# Side chains at the interface of a minibinder and a QdtA cupin

The target was a sugar 3,4-ketoisomerase QdtA cupin domain-containing protein from Flavobacteriaceae, and the binder was an 81-residue miniprotein.

Target sequence, possibly a single domain: MASLVHIPGAVFEDERGLLTFFNTFDMSAVKRLYQIAPANTQIIRAWQGHQIEQKWFYCIQGSFLIQTVAIDDFDAPSPKAEIQKHQLSEKEPKVMHLPGGHASGIQATAPNSVLLVFSDVTLDESKADDYRFQVNYWKTEWMVSSQ

Starting binder sequence: NDEDGIIEVDMEGFSGVDKQATLALFIAMNRQQMREFLRQLAKIKDPKKRRKFMREQSKKFLGEAAAEQYEREMDEWEAQQ

The two are predicted to dock like this:
């Protein structure tokens, strides 16, 4: 059973500034790239799951809260499944690899945030492997502006 | 395909060189530059036009040395196909 991993970026500083790079991010399987640039931090995109499709998340600007759930049965996921929370930010560059068999939810936690999402399947393949669950299916806390 | 802040690019058939160059370019770009780059990239279906576009973008945002390195890596990639 594949596990979620974080792929750290390395940073060098030279006379022109800081340079970020990802030597260990193997993009050979990537077939699709999309960018999510939410209009505000109140937008929550949850939950989307895939049995086969893998995704790599990289916060290139701002910050995001990404929550994940490993799914045992895509027809009837356990509502008591454990939720993992991941903070991605431009200040700590990393790529989060989410294997198949998970659901994910996404919320920008700073204004003007940009998330890059890489996927190993085409859009048509993704549509055939797309499972959606209501935002309240797993109880969890998201960032609220009044806090 | 880019409603509500989402822009998507189909990368099927892209070289690994183009995929890595895209990430390198994004690191040098601001939000508006990234969105414009993706819109232009999504419209290019011809690999030769894509290679020309990627070289031009590499030169513009990363400099001539990066553009020359991109070209060398693309030459090597194409020789292996």
């Amino acid at each position: 059973m594949a596990s979620l991993v974080h792929i750290p970026g390395a940073v060098f500083e030279d006379e022109r500034g800081l340079l970020t790079f990802f030597n260990t991010f193997d993009m050979s399987a990537v077939k699709r790239l999309y960018q999510i640039a939410p209009a505000n931090t109140q937008i929550i995109r949850a939950w989307q799951g895939h049995q086969i499709e893998q995704k790599w998340f990289y916060c290139i600007q701002g910050s995001f809260l990404i929550q994940t759930v490993a799914i045992d049965d895509f027809d009837a996921p356990s509502p008591k499944a454990e939720i993992q929370k991941h903070q991605l930010s431009e200040k700590e560059p990393k790529v989060m690899h989410l294997p198949g068999g998970h659901a994910s939810g996404i919320q920008a936690t700073a204004p003007n945030s940009v998330l890059l999402v890489f996927s190993d399947v085409t859009l048509d393949e993704s549509k055939a492997d797309d499972y959606r669950f209501q935002v309240n299916y797993w109880k969890t806390e998201w960032m609220v502006s009044s806090q | 395909n880019d409603e509500d802040g989402i822009i998507e690019v189909d990368m099927e058939g892209f070289s690994g060189v183009d995929k890595q160059a895209t990430l390198a370019l994004f690191i040098a770009m601001n939000r508006q530059q990234m969105r414009e780059f993706l819109r232009q990239l999504a419209k290019i279906k011809d690999p030769k036009k894509r290679r020309k576009f990627m070289r031009e973008q590499s030169k513009k945002f990363l400099g001539e040395a990066a553009a020359e390195q991109y070209e060398r890596e693309m030459d090597e990639w194409e020789a292996q196909q």

In the starting model, a binder strand paired with the target backbone along Lys31, Leu33 and Gln35. The binder's first helix lay against a hydrophobic patch formed by target Leu33, Tyr58, Ile60 and Leu116, and reached the loop around Met27. Its second helix met the target near Ala37 and Val114. Every structure and binding outcome described here was computed, not measured.

## The paired strand

The first trial, D10A, was predicted to be harmless, and the starting design remained the current lead. Binder Asp10 only grazed target Lys31, as did alanine, suggesting that the acidic side chain contributed little.

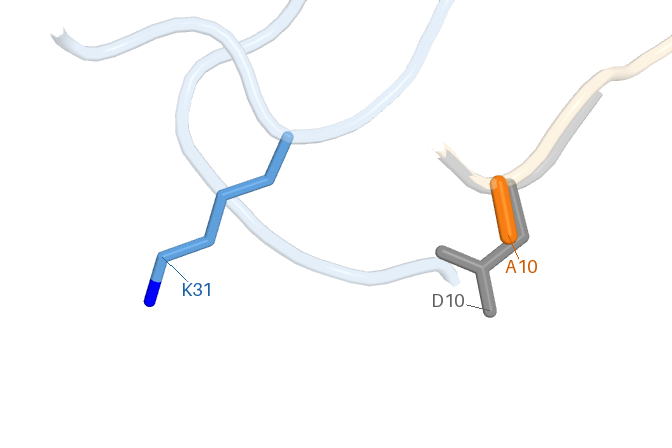
D10A beside target Lys31, with the old side chain in gray, the new one in orange and the target in blue. Throughout, dashed lines are the polar contacts of just the one model drawn; the text follows the consensus of the predictions, so the two can differ.

The edit I7L was expected to leave affinity about the same and was not kept. Both isoleucine and leucine hydrogen-bonded through their backbone to that of target Gln35, an interaction that needs no particular side chain. Binder Arg31 and Arg35 lost hydrogen bonds to the target at no evident cost.

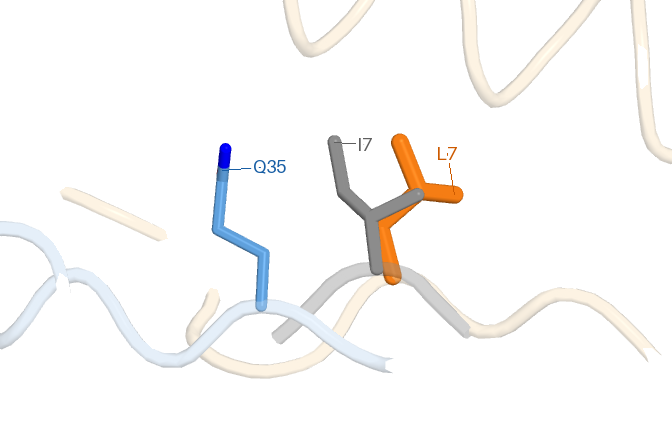
I7L on the binder strand, opposite target Gln35.

## The first helix and the neighboring strand

K19Y gave a poorer predicted binder and was set aside. Binder Lys19, in the first helix, had hydrogen-bonded to the backbone of target Met27, Ser28 and Val30. Tyrosine still rested against this loop but bonded only to Val30. A lysine ammonium group can donate to several carbonyls at once, which a tyrosine hydroxyl probably could not match.

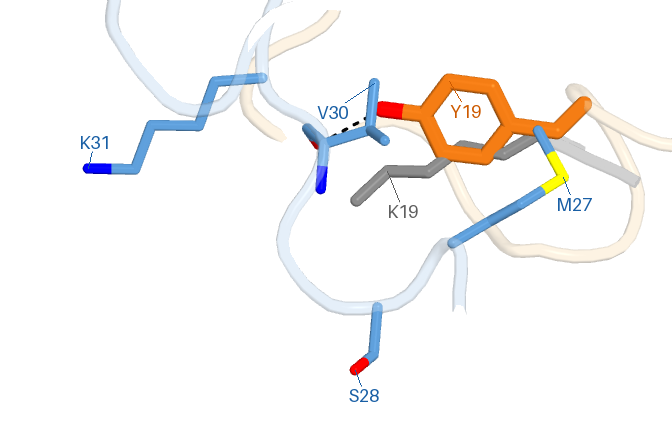
K19Y with target Met27, Ser28, Val30 and Lys31.

The next edit, F26W, was predicted to destabilize the complex, so the current lead stood. Binder Phe26 had touched target Leu33, Ile60 and Leu116. Tryptophan lost the Ile60 contact, and some contacts elsewhere on both helices disappeared. The larger ring may have been too bulky for the first helix to sit well.

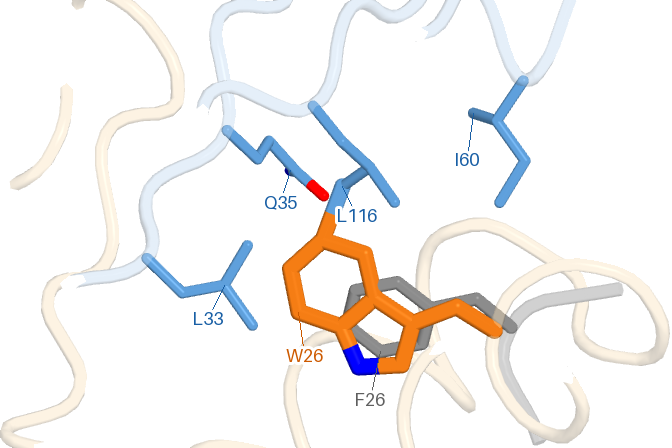
F26W among target Leu33, Gln35, Ile60 and Leu116.

T22W was expected to reduce affinity and was dropped. Binder Thr22 had only brushed target Leu33, whereas tryptophan pressed against it. However, binder Lys19, a helical turn away, lost its hydrogen bond to the backbone of target Met27. The added bulk may have disturbed an interaction worth more than the one it created.

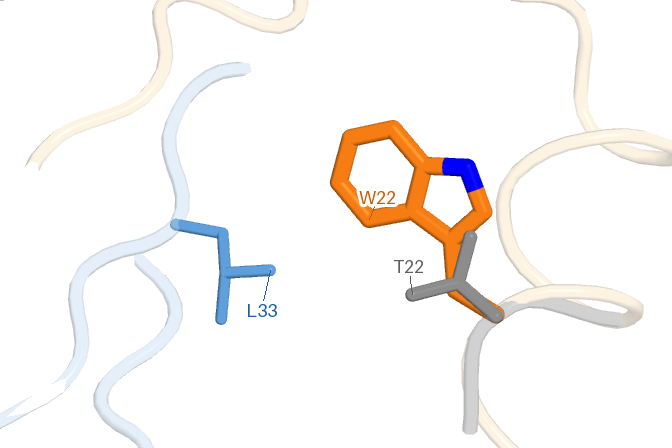
T22W next to target Leu33.

Back on the strand, I7M was predicted to be neutral and was not retained. Methionine preserved the backbone bond to target Gln35, just as leucine had, so binder position 7 appeared to serve mainly through its main chain.

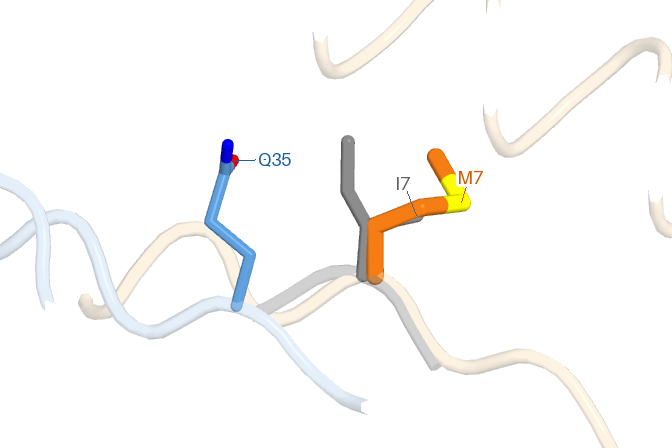
I7M across from target Gln35.

G16L was predicted to stabilize the complex, and this variant became the current lead. Binder Gly16 had made no lasting contact with the target, while leucine reached target Met27. Covering that hydrophobic side chain probably helped. Leucine also favors a helix much more than glycine does, so it may have steadied the first helix too.

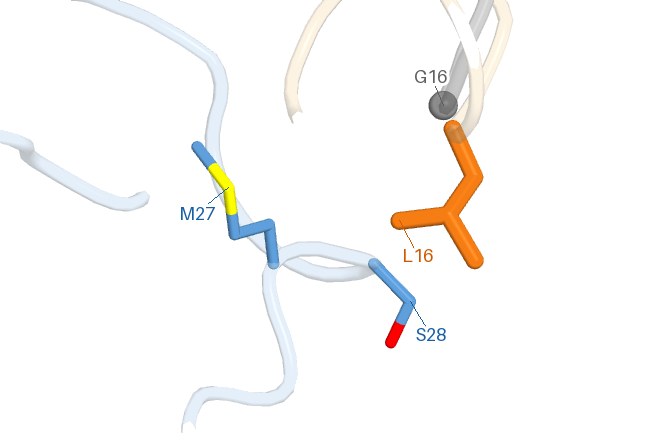
G16L near target Met27 and Ser28.

The following trial, D10N, yielded a better predicted binder and was carried forward. Like aspartate, asparagine only skimmed target Lys31, and it also brushed target Thr122. Binder Glu12 traded its salt bridge with target Lys31 for a packing contact, and binder Leu23 met target Phe25. These shifts did not clearly explain the gain, nor did the loss of charge alone, since alanine had been neutral in the starting design.

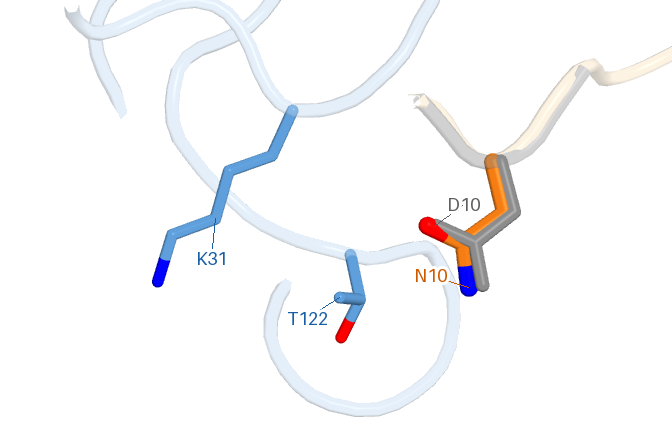
D10N with target Lys31 and Thr122.

## The second helix and the start of the strand

With R31F, predicted affinity stayed about level, and the current lead was unchanged. Binder Arg31, in the second helix, lay against target Val114. Phenylalanine kept that contact and added target Ala37, but the extra packing brought no apparent benefit.

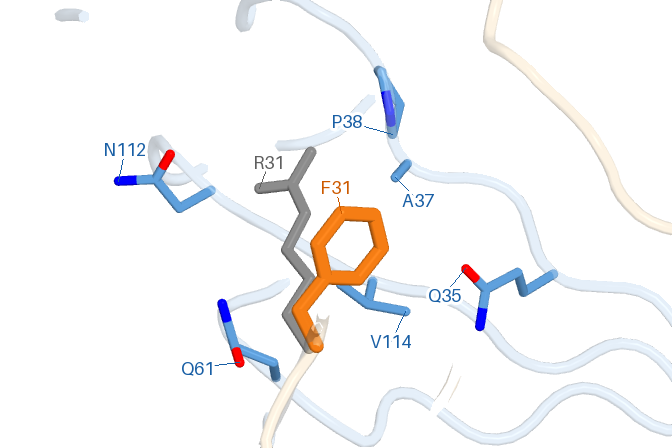
R31F amid target Ala37, Pro38, Gln61, Asn112 and Val114.

I6D was predicted to be harmless but was not adopted. Binder Ile6 had leaned on target Tyr34, while aspartate found no stable partner. This hydrophobic contact near the start of the strand therefore seemed dispensable.

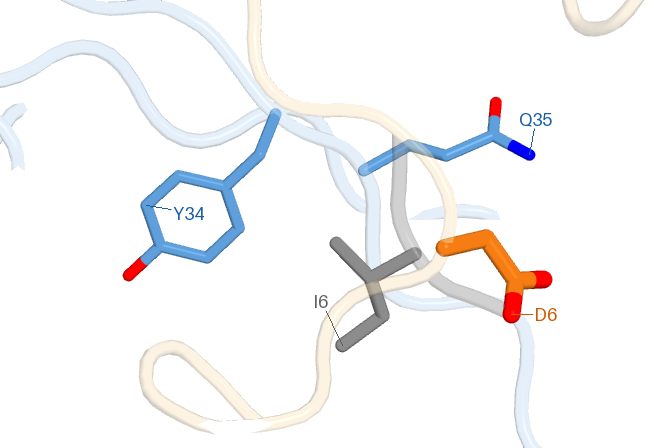
I6D alongside target Tyr34 and Gln35.

The edit L38M was expected to enhance affinity and joined the current lead. From the second helix, binder Leu38 had contacted target Leu33 and Gln35. Methionine retained both and also reached Tyr34. Its longer, unbranched side chain plausibly conformed better to this stretch of target strand.

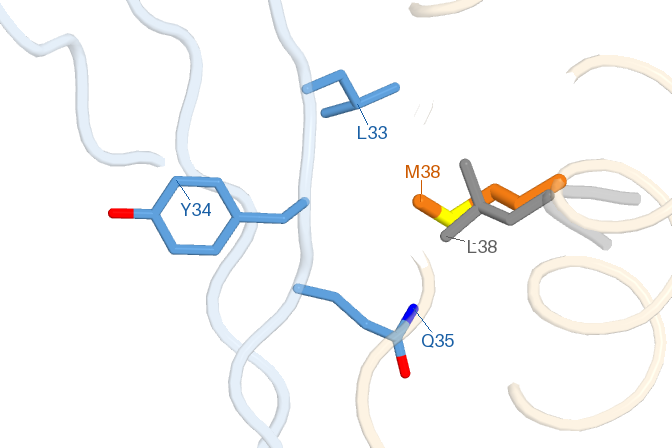
L38M with target Leu33, Tyr34 and Gln35.

## The helices over the target's strands

I27L was predicted to be harmful and was discarded. Binder Ile27, in the first helix, had nestled against target Thr20, Phe22 and Tyr58. Leucine gave these up and touched Ile60 instead. Because the two side chains are isomers, the loss probably reflected shape, with a branch close to the backbone better suiting this partly aromatic surface.

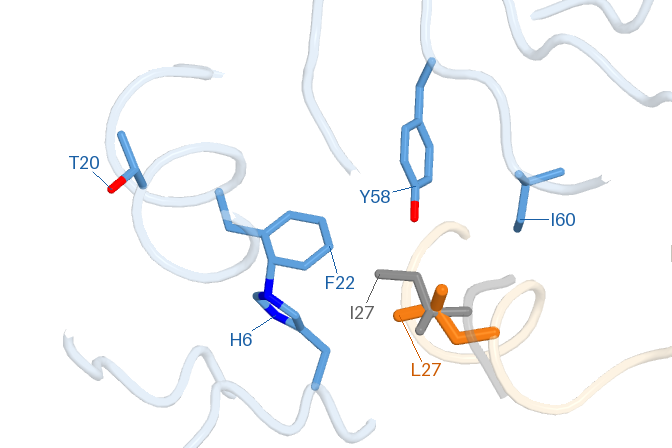
I27L among target Thr20, Phe22, Tyr58 and Ile60.

F26L was predicted to be helpful and entered the current lead. Binder Phe26 had by then been touching target Leu33 and Leu116, and leucine kept only Leu116. Binder Met38 also lost target Gln35. In exchange, binder Ile7 and Glu12 gained backbone bonds to target Gln35 and Lys31, respectively, and binder Leu23 reached target Phe118. A smaller residue may have let the whole binder settle more closely, which would also fit the poorer prediction for tryptophan.

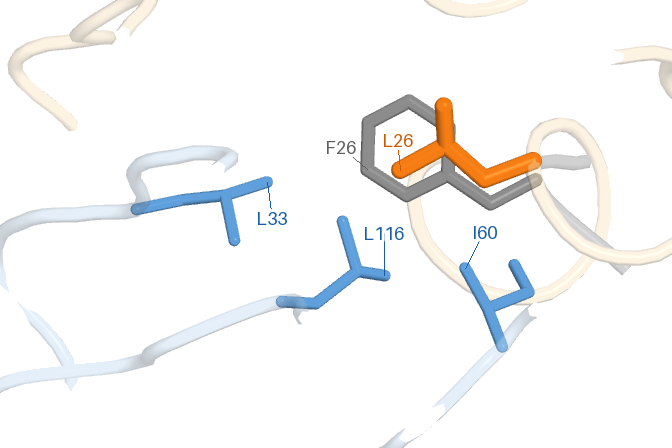
F26L facing target Leu33, Ile60 and Leu116.

The next trial, L23S, produced a poorer predicted binder and went no further. Binder Leu23 had sat against target Phe25, Tyr58 and Phe118, whereas serine made only glancing contact with Met27 and Phe118. Binder Ile27 lost target Tyr58 as well. A small polar side chain likely left this aromatic patch poorly covered.

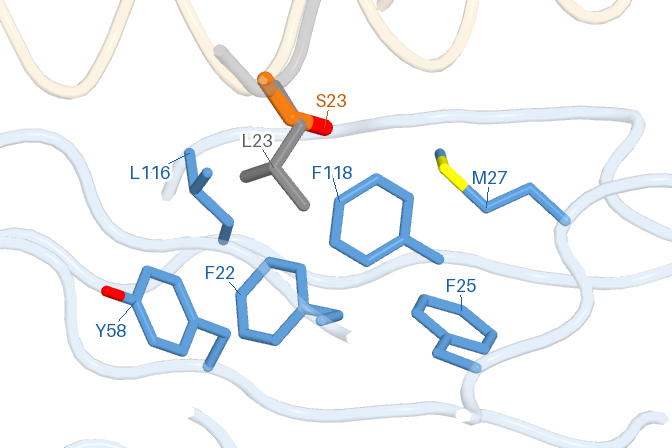
L23S with target Phe25, Met27, Tyr58 and Phe118.

R31L was expected to make little difference to affinity, so arginine stayed. Leucine touched target Val114 just as binder Arg31 had, suggesting that the positive charge was not needed there.

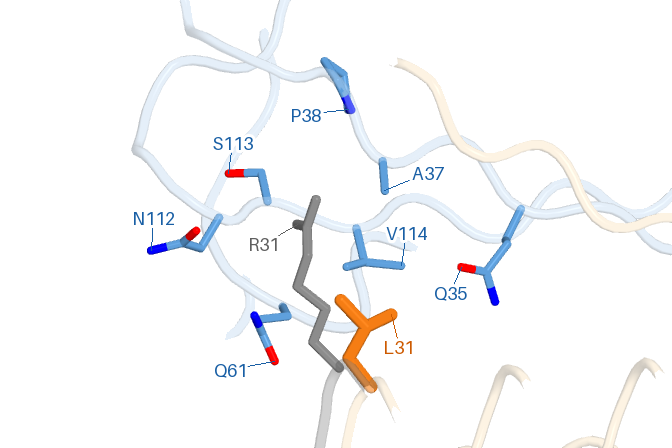
R31L near target Ala37, Gln61, Asn112 and Val114.

R31D was predicted to neither stabilize nor destabilize the complex, and the current lead held. Aspartate replaced the contact with target Val114 by a hydrogen bond to target Gln61. With basic, aromatic, aliphatic and acidic residues faring alike, binder position 31 appeared broadly tolerant.

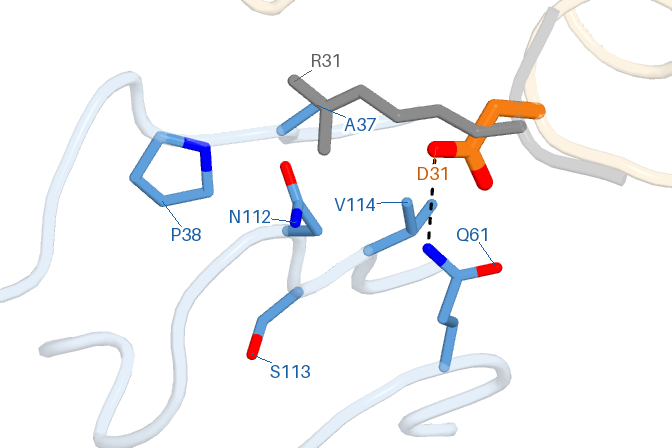
R31D beside target Gln61, Asn112, Ser113 and Val114.

L23F gave a predicted binder on a par with the current lead and was not kept. Phenylalanine preserved the contacts of binder Leu23 and added target Phe22, Met27, Val95 and Leu116, while binder Glu12 lost its backbone bond to target Lys31. That loss may have offset the wider packing, or leucine may already have covered the patch well enough.

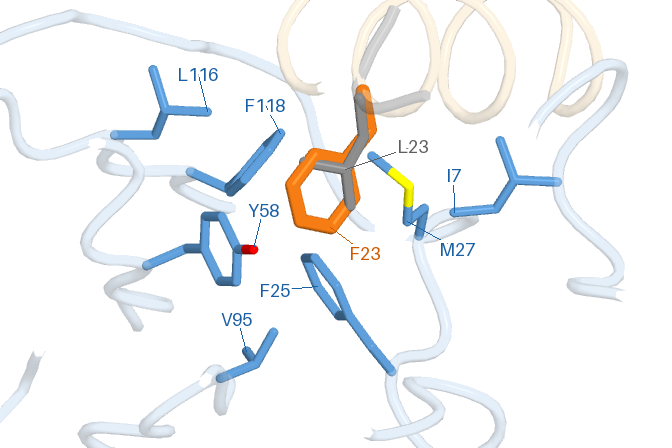
L23F among target Phe25, Met27, Tyr58, Val95, Leu116 and Phe118.

## The whole interface

The best design overall combined D10N, G16L, F26L and L38M. It was a far better predicted binder than the starting design, and its interface was modelled with confidence.

Final binder sequence: NDEDGIIEVNMEGFSLVDKQATLALLIAMNRQQMREFMRQLAKIKDPKKRRKFMREQSKKFLGEAAAEQYEREMDEWEAQQ

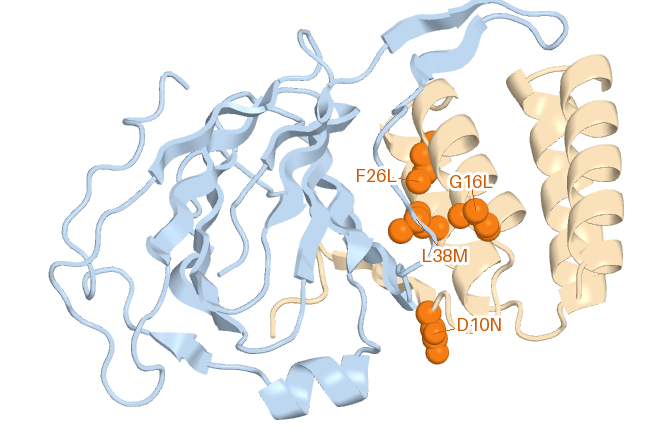
The final complex, with the target in pale blue, the binder in pale orange and the side chains that differ from the start as orange spheres.

The predictions favored a binder whose backbone, from Gly5 to Glu12, paired with the target between Ala37 and Lys31. Along that stretch, binder positions 6 and 7 tolerated the edits tried, and asparagine was preferred at 10. Binder Glu8 formed a salt bridge with target Arg32, and binder Met11 and Met34 added packing, although none of these was edited.

On the binder's helices, the predictions favored leucine at 16 to cover target Met27, and lysine at 19 to bond with the backbone of the same loop. They called for a sizeable hydrophobic residue, leucine or phenylalanine, at 23, along with leucine at 26, isoleucine at 27 and a flexible methionine at 38, while position 31 accepted varied chemistry. They argued against tyrosine at 19, tryptophan at 22, a small polar residue at 23, aromatic bulk at 26 and leucine at 27. Overall, they favored side chains that fitted the target's hydrophobic surface while leaving the hydrogen bonds to its backbone intact.